# Minibinder variants against a Paenibacillus nucleoside-diphosphate sugar epimerase

The target is a nucleoside-diphosphate sugar epimerase from Paenibacillus, possibly a single domain of it.

Target sequence: MQNRSNYESLVESEDTLVNRIETCSETIDAVLQMLFKKDGPIHLPTVREIAAAMHEVQVKLERELLLVRIEKRLTARYMDSKPIVD

Starting binder: MSERSREFRREVREDFEAKAQIFLNLFEEDADDEGSPETLEVIREIAIGALDALLRLIRDLRGLLEEDDYQFAVAVYEEYRAQIEEAVRRRS

A model of the two together, with the target as the first chain:
């Protein structure tokens, strides 16, 4: 029960992290579209600062996702290697 | 190759592709709009910065990876970096 509950929690975390990362990607795309269209004055150094902050958020989430995926696969492997006894 | 290695390589390629595609799609959508050299350089910096950040993450976690899997990730990074550099070059 504990291993199945842990696995299900990891799957839920993975799904949430994927959605958060997709939101970051959509936000980055919106910023780039604004920059590329060039409607009105744009202060490029500020855009650089914003992009750096967005990359930091995205990397944090991607690190969490990678670690969750590793743990999920190790948990699944342990459950698969356990013989059905009794 | 193990199933874990196969899944990791697929996920790595997907992750780099997703980051690069944001920028490559931008160039495709506005093919007729030539931005200033300064704006194009900022866009290049942002695009490469995204790839660099993901590679740094993978490098930080290298101890959890088989060496061949790490080298695969480096190769994928180089592939998409080259695509971004080419896309910027064509518009400059």
């Amino acid at each position: 029960m504990q291993n199945r509950s842990n696995y299900e929690s990891l799957v839920e975390s993975e799904d949430t992290l994927v959605n958060r990362i997709e939101t970051c990607s959509e936000t980055i795309d919106a910023v780039l579209q604004m920059l590329f269209k060039k409607d009105g004055p744009i202060h490029l150094p500020t855009v650089r600062e914003i992009a750096a902050a967005m990359h930091e958020v995205q990397v944090k989430l991607e690190r969490e996702l990678l670690l969750v995926r590793i743990e999920k696969r190790l948990t699944a492997r342990y459950m698969d290697s356990k013989p059905i006894v009794d | 190759m193990s199933e874990r290695s196969r899944e990791f390589r697929r996920e790595v390629r997907e992750d780099f592709e997703a980051k690069a595609q944001i920028f490559l799609n931008l160039f495709e959508e506005d093919a007729d709009d030539e931005g200033s050299p300064e704006t194009l350089e900022v866009i290049r910096e942002i695009a490469i910065g995204a790839l660099d950040a993901l590679l740094r993450l993978i490098r930080d976690l290298r101890g959890l990876l088989e060496e061949d899997d790490y080298q695969f990730a480096v190769a994928v990074y180089e592939e998409y970096r080259a695509q971004i550099e080419e896309a910027v070059r064509r518009r400059s």

All structures and effects on binding described here are computational predictions, not measurements.

## Step 1: A50S

A50S, in the binder's second helix, is predicted to stabilize the complex. Alanine only grazes target H55, whereas the serine hydroxyl hydrogen-bonds to it. That bond probably outweighs the one lost between binder K19 and target Q58, and this variant becomes the incumbent.

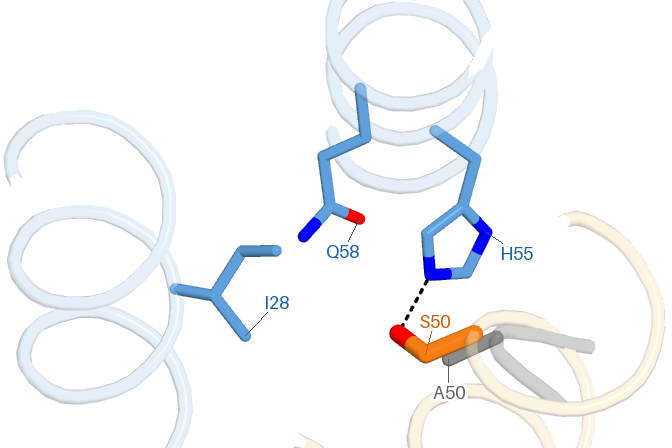
A50S with the old side chain in gray, the new one in orange, and target I28, H55 and Q58 in blue. Throughout, dashed lines are the polar contacts of just the one model drawn; a bond that most other predictions lack is treated as absent in the text.

## Step 2: T39R

T39R, also in helix 2, is predicted to boost binding greatly and is carried forward. Threonine rests against target L35. Arginine reaches a target loop, where it hydrogen-bonds to the backbone of K38 and G40 and lies against I42. Loops often expose backbone carbonyls, which would suit a long side chain tipped with hydrogen-bond donors.

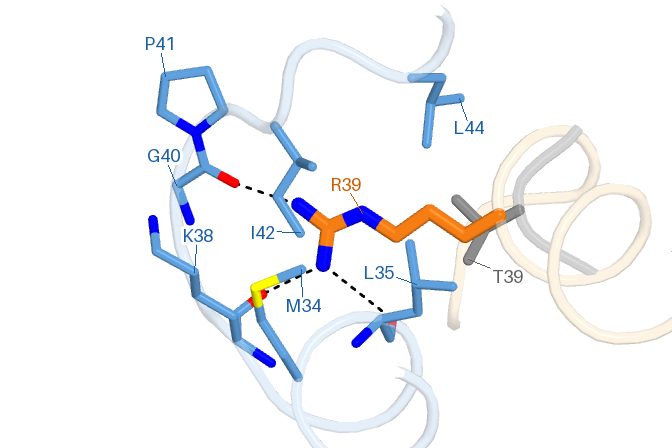
T39R beside target L35, K38, G40 and I42.

## Step 3: R4A

R4A, in helix 1, is computed to be favorable and joins the incumbent. The binder's arginine sits close to target R77, so removing its positive charge likely relieves repulsion. Alanine makes only glancing contact with target R73 and R77, while binder L64 now meets target I70.

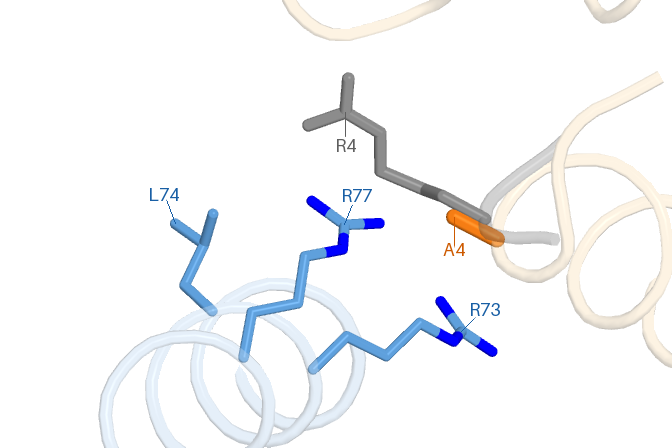
R4A near target R73, L74 and R77.

## Step 4: E7W

With E7W in helix 1, predicted binding is essentially unchanged, so the incumbent stays. Glutamate forms a salt bridge with target R73, while tryptophan spreads over target R69, I70 and R73. The broader packing may just offset losing the bridge and the contact between binder F8 and target L66.

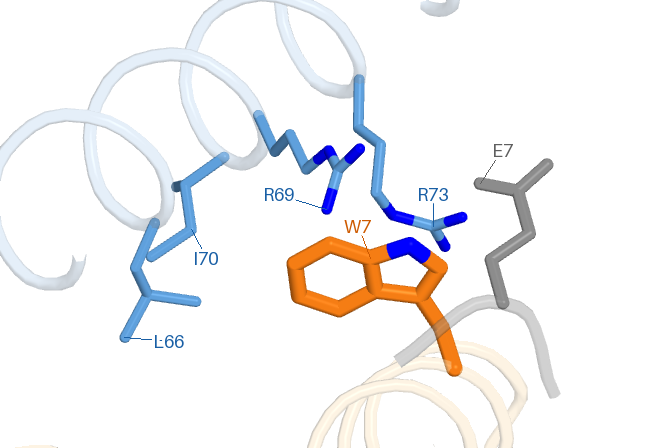
E7W with target L66, R69, I70 and R73.

## Step 5: E45N

E45N, in helix 2, is predicted to diminish binding and is dropped. Glutamate pairs with target R48, but the shorter asparagine finds no lasting partner. A backbone hydrogen bond between binder S50 and target H55 also disappears. Charge and reach change together here, so the cost cannot be assigned to the salt bridge alone.

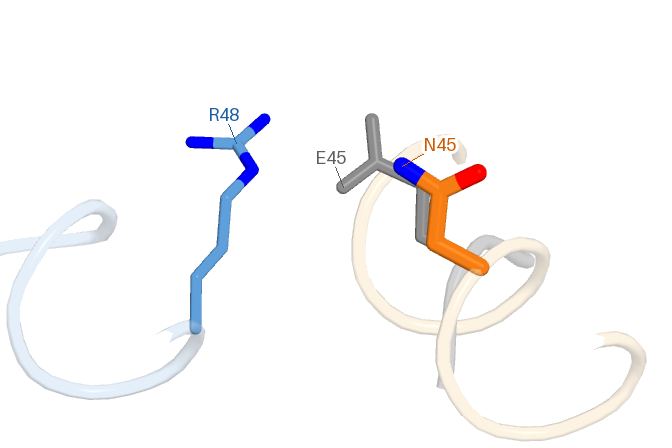
E45N opposite target R48.

## Step 6: E45R

E45R is computed to be strongly unfavorable, and the incumbent keeps E45. Arginine lies against target R48, replacing a salt bridge with adjacent positive charges, and the backbone bond between binder S50 and target H55 is again lost. Repulsion plausibly explains why it fares worse than asparagine.

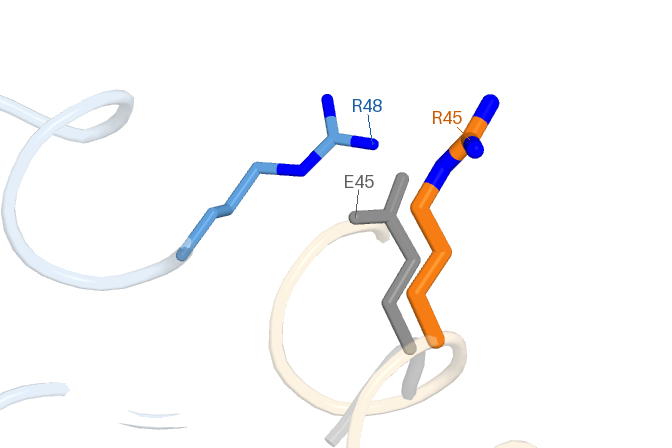
E45R alongside target R48.

## Step 7: L26Q

The L26Q variant is expected to be a much weaker binder and is set aside. From helix 1, leucine nestles against target L32, Q33 and F36. Glutamine merely brushes target D29, and the binder shifts on the target. A polar amide appears unable to replace leucine as an anchor on this largely hydrophobic patch.

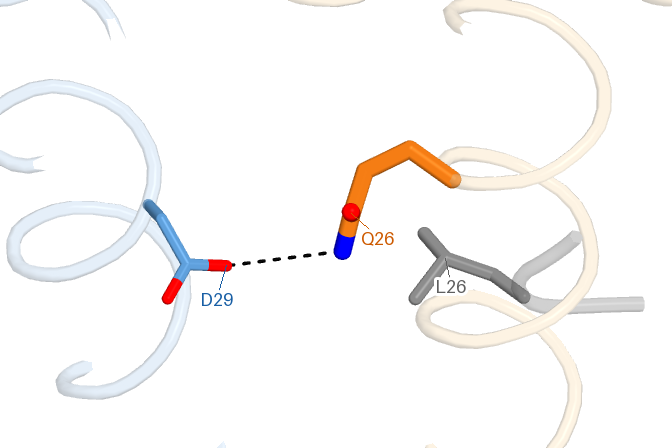
L26Q near target D29, with the old binder superimposed on the new pose.

## Step 8: V42L

V42L, in helix 2, leaves predicted binding about the same and is not adopted. Valine contacts target L44 and R48, and leucine extends this to L35 and V47, while binder S50 loses its backbone bond with target H55. The site seems to accept a larger aliphatic side chain without rewarding it.

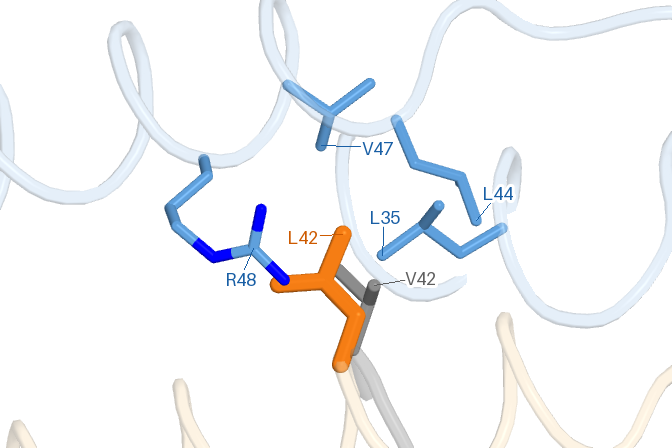
V42L among target L35, L44, V47 and R48.

## Step 9: R91W

R91W, in helix 3, is computed to be neutral, so R91 remains. Arginine hardly reaches target F36, whereas tryptophan settles against it. The backbone bond between binder S50 and target H55 is absent here too. The aromatic contact may be worth little, or its benefit may be cancelled elsewhere.

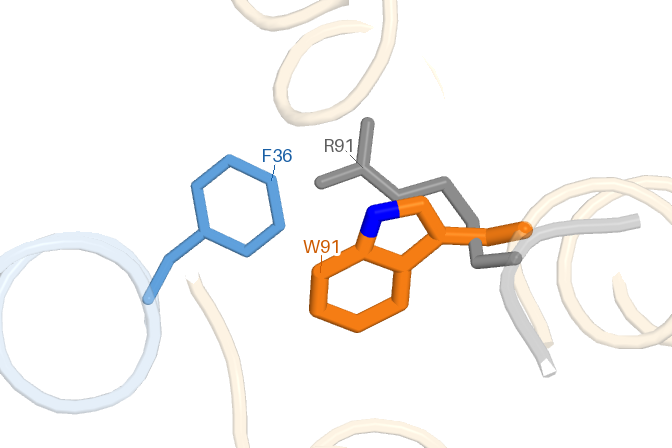
R91W next to target F36.

## Step 10: R39N

Predicted binding is reduced by R39N, which is not kept. Arginine's hydrogen bonds to the backbone of target K38 and G40 and its contact with I42 give way to packing and a backbone hydrogen bond at target L35. Asparagine is still a donor but is probably too short to engage the loop.

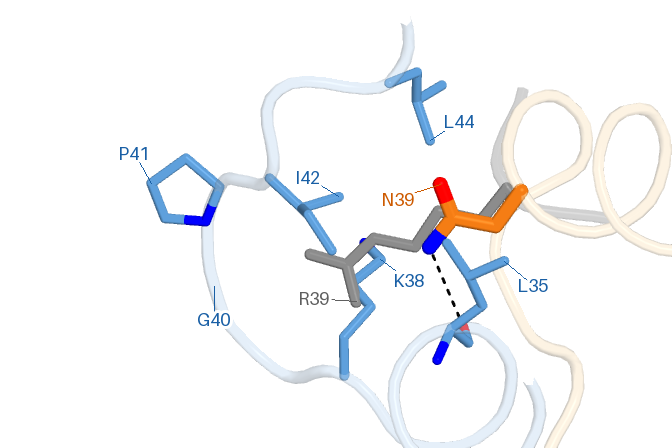
R39N with target L35, K38, G40 and I42.

## Step 11: R39A

R39A is predicted to destabilize the complex markedly and is discarded. Alanine gives up arginine's hold on the loop and only skims target L35 and L44. Nearby, binder V42 loses contact with target R48, and binder I43 with target L32. Having neither asparagine's hydrogen bond nor its packing may explain alanine's larger penalty.

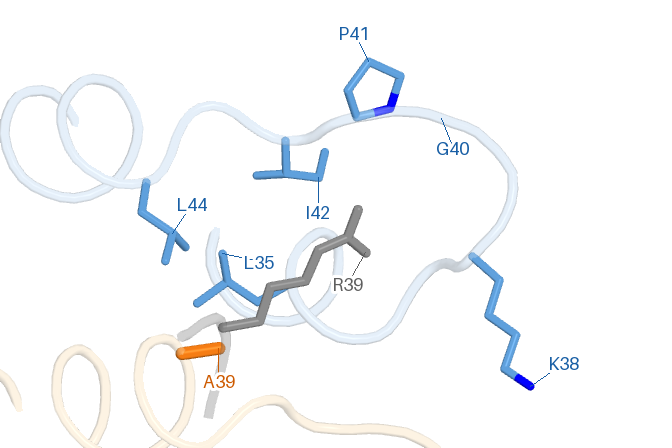
R39A near target L35, L44 and the K38 to I42 loop.

## Step 12: V42Y

V42Y is computed to be unfavorable, so valine stays. Tyrosine retains the contacts with target L44 and R48 and adds a hydrogen bond to R48. However, binder R39 trades its packing against target I42 for L44, suggesting that the bulky ring disturbs this neighbor's fit.

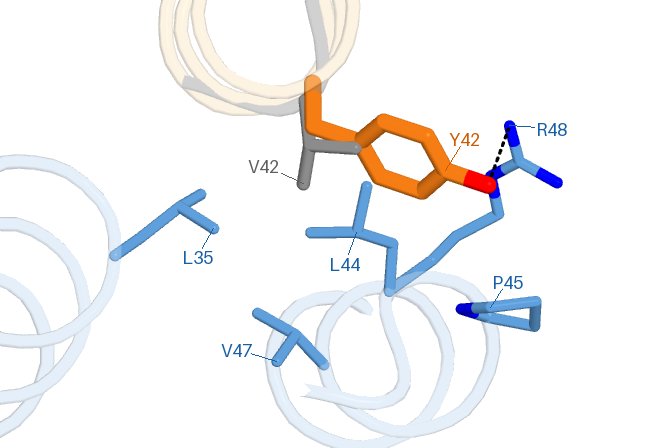
V42Y among target L35, L44, V47 and R48.

## Step 13: G49N

Predicted binding is effectively unchanged by G49N in helix 2, and the incumbent stands. Glycine and asparagine both make only marginal contact with target H55. Binder S50 loses its hydrogen bonds to that histidine, while binder D15 gains a salt bridge to target R69 and binder K19 a hydrogen bond to target Q58. These changes may roughly cancel.

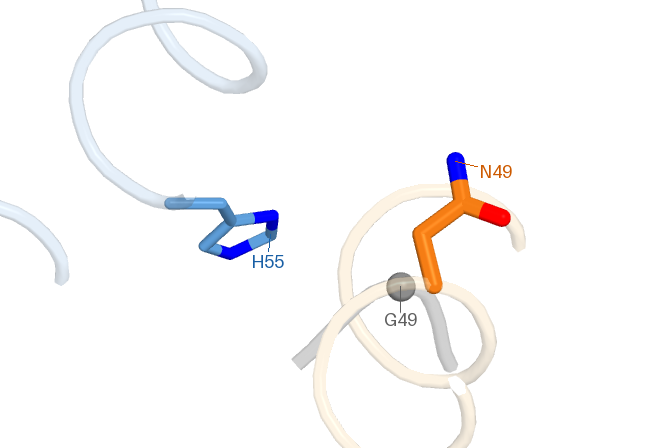
G49N beside target H55.

## Step 14: E11L

E11L, in helix 1, is expected to give a weaker binder and is rejected. Glutamate forms salt bridges with target R69 and R73, while leucine makes no consistent contact. Packing by binder E7, F8 and L64 is lost as well. Pairing with the arginines seems to be worth more than escaping the like charge of nearby target E14.

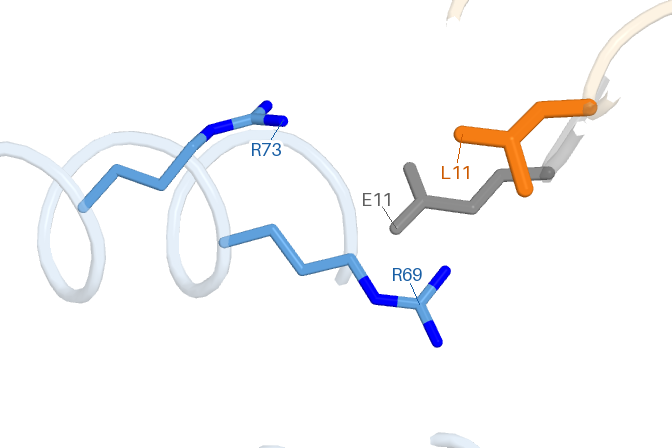
E11L facing target R69 and R73.

## Step 15: R39D

R39D is predicted to diminish binding sharply, and arginine is retained. Aspartate forms a salt bridge with target K38 but loses the hydrogen bonds to the loop backbone and the packing against target I42. A carboxylate cannot donate to backbone carbonyls, and the new charge pair is apparently a poor substitute.

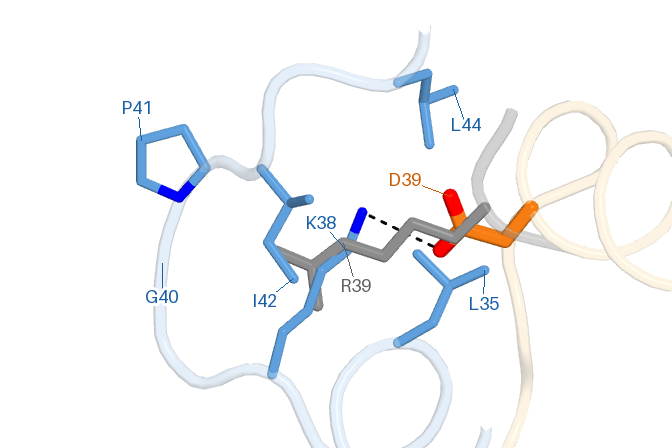
R39D with target K38, G40 and I42.

## Step 16: L57A

Predicted binding is improved by L57A in helix 2, and this variant becomes the incumbent. Alanine contacts target E62 and R63, as leucine does. Target Q58 gains a backbone hydrogen bond with binder S50 and packing from binder A53, while binder D15 pairs with target R69. The smaller side chain may let the helix seat more closely.

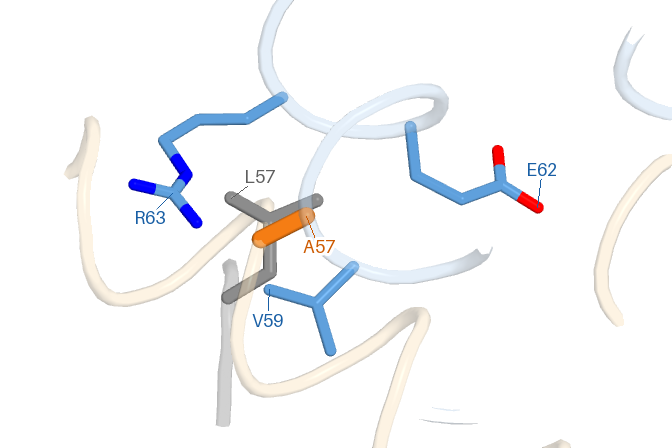
L57A against target V59, E62 and R63.

## Step 17: E45Q

E45Q leaves predicted binding practically unchanged and is not taken up. Glutamine loses the salt bridge to target R48 and only lightly touches that residue and target H55. The bridge therefore looks dispensable. Glutamine's greater length or helix propensity might account for its advantage over asparagine, but the contacts do not settle this.

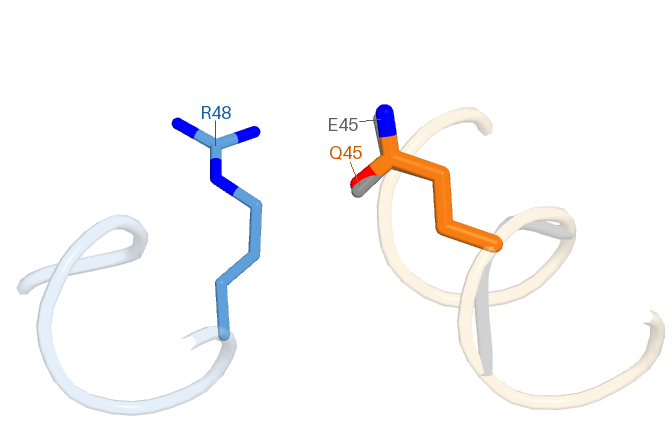
E45Q near target R48.

## The resulting design

The best design overall carries R4A/T39R/A50S/L57A. It is expected to be a much stronger binder than the starting sequence, and its interface is predicted with confidence.

Final binder: MSEASREFRREVREDFEAKAQIFLNLFEEDADDEGSPERLEVIREIAIGSLDALLRAIRDLRGLLEEDDYQFAVAVYEEYRAQIEEAVRRRS

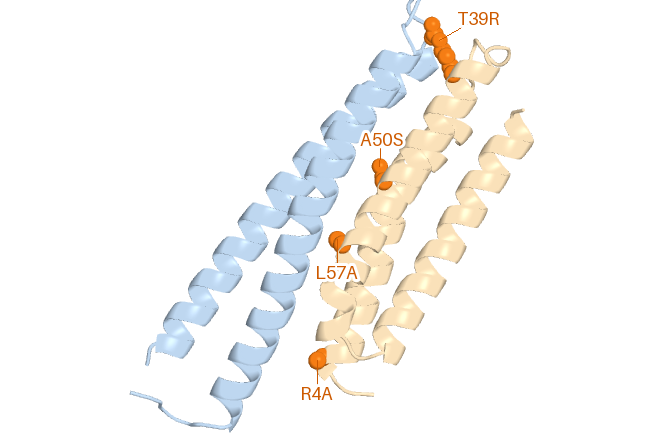
The whole final complex, with the target in pale blue, the binder in pale orange and the R4A/T39R/A50S/L57A side chains as orange spheres.

## What the predictions favor on this target

On binder helix 2, the predictions favor arginine at position 39, where it reaches the target's loop backbone and I42. Threonine, asparagine, alanine and aspartate all fare worse. Small side chains are preferred further along, with serine at 50 to hydrogen-bond to target H55 and alanine at 57 against target E62 and R63.

The modelled hydrophobic center sets binder L26, I43 and I46 against the patch around target L32, L35 and F36. Of these binder positions only 26 is varied, and leucine is strongly preferred to glutamine. Binder position 42 takes valine or leucine, but tyrosine is disfavored.

Near the target's arginines, the predictions favor glutamate at binder position 11, alanine over arginine at 4, and glutamate or glutamine over asparagine at 45. Tryptophan at binder position 7 or 91 adds contact without a computed gain. Above all, the predictions argue against a short side chain at binder position 39, a polar replacement for binder L26, and a positive charge facing target R48.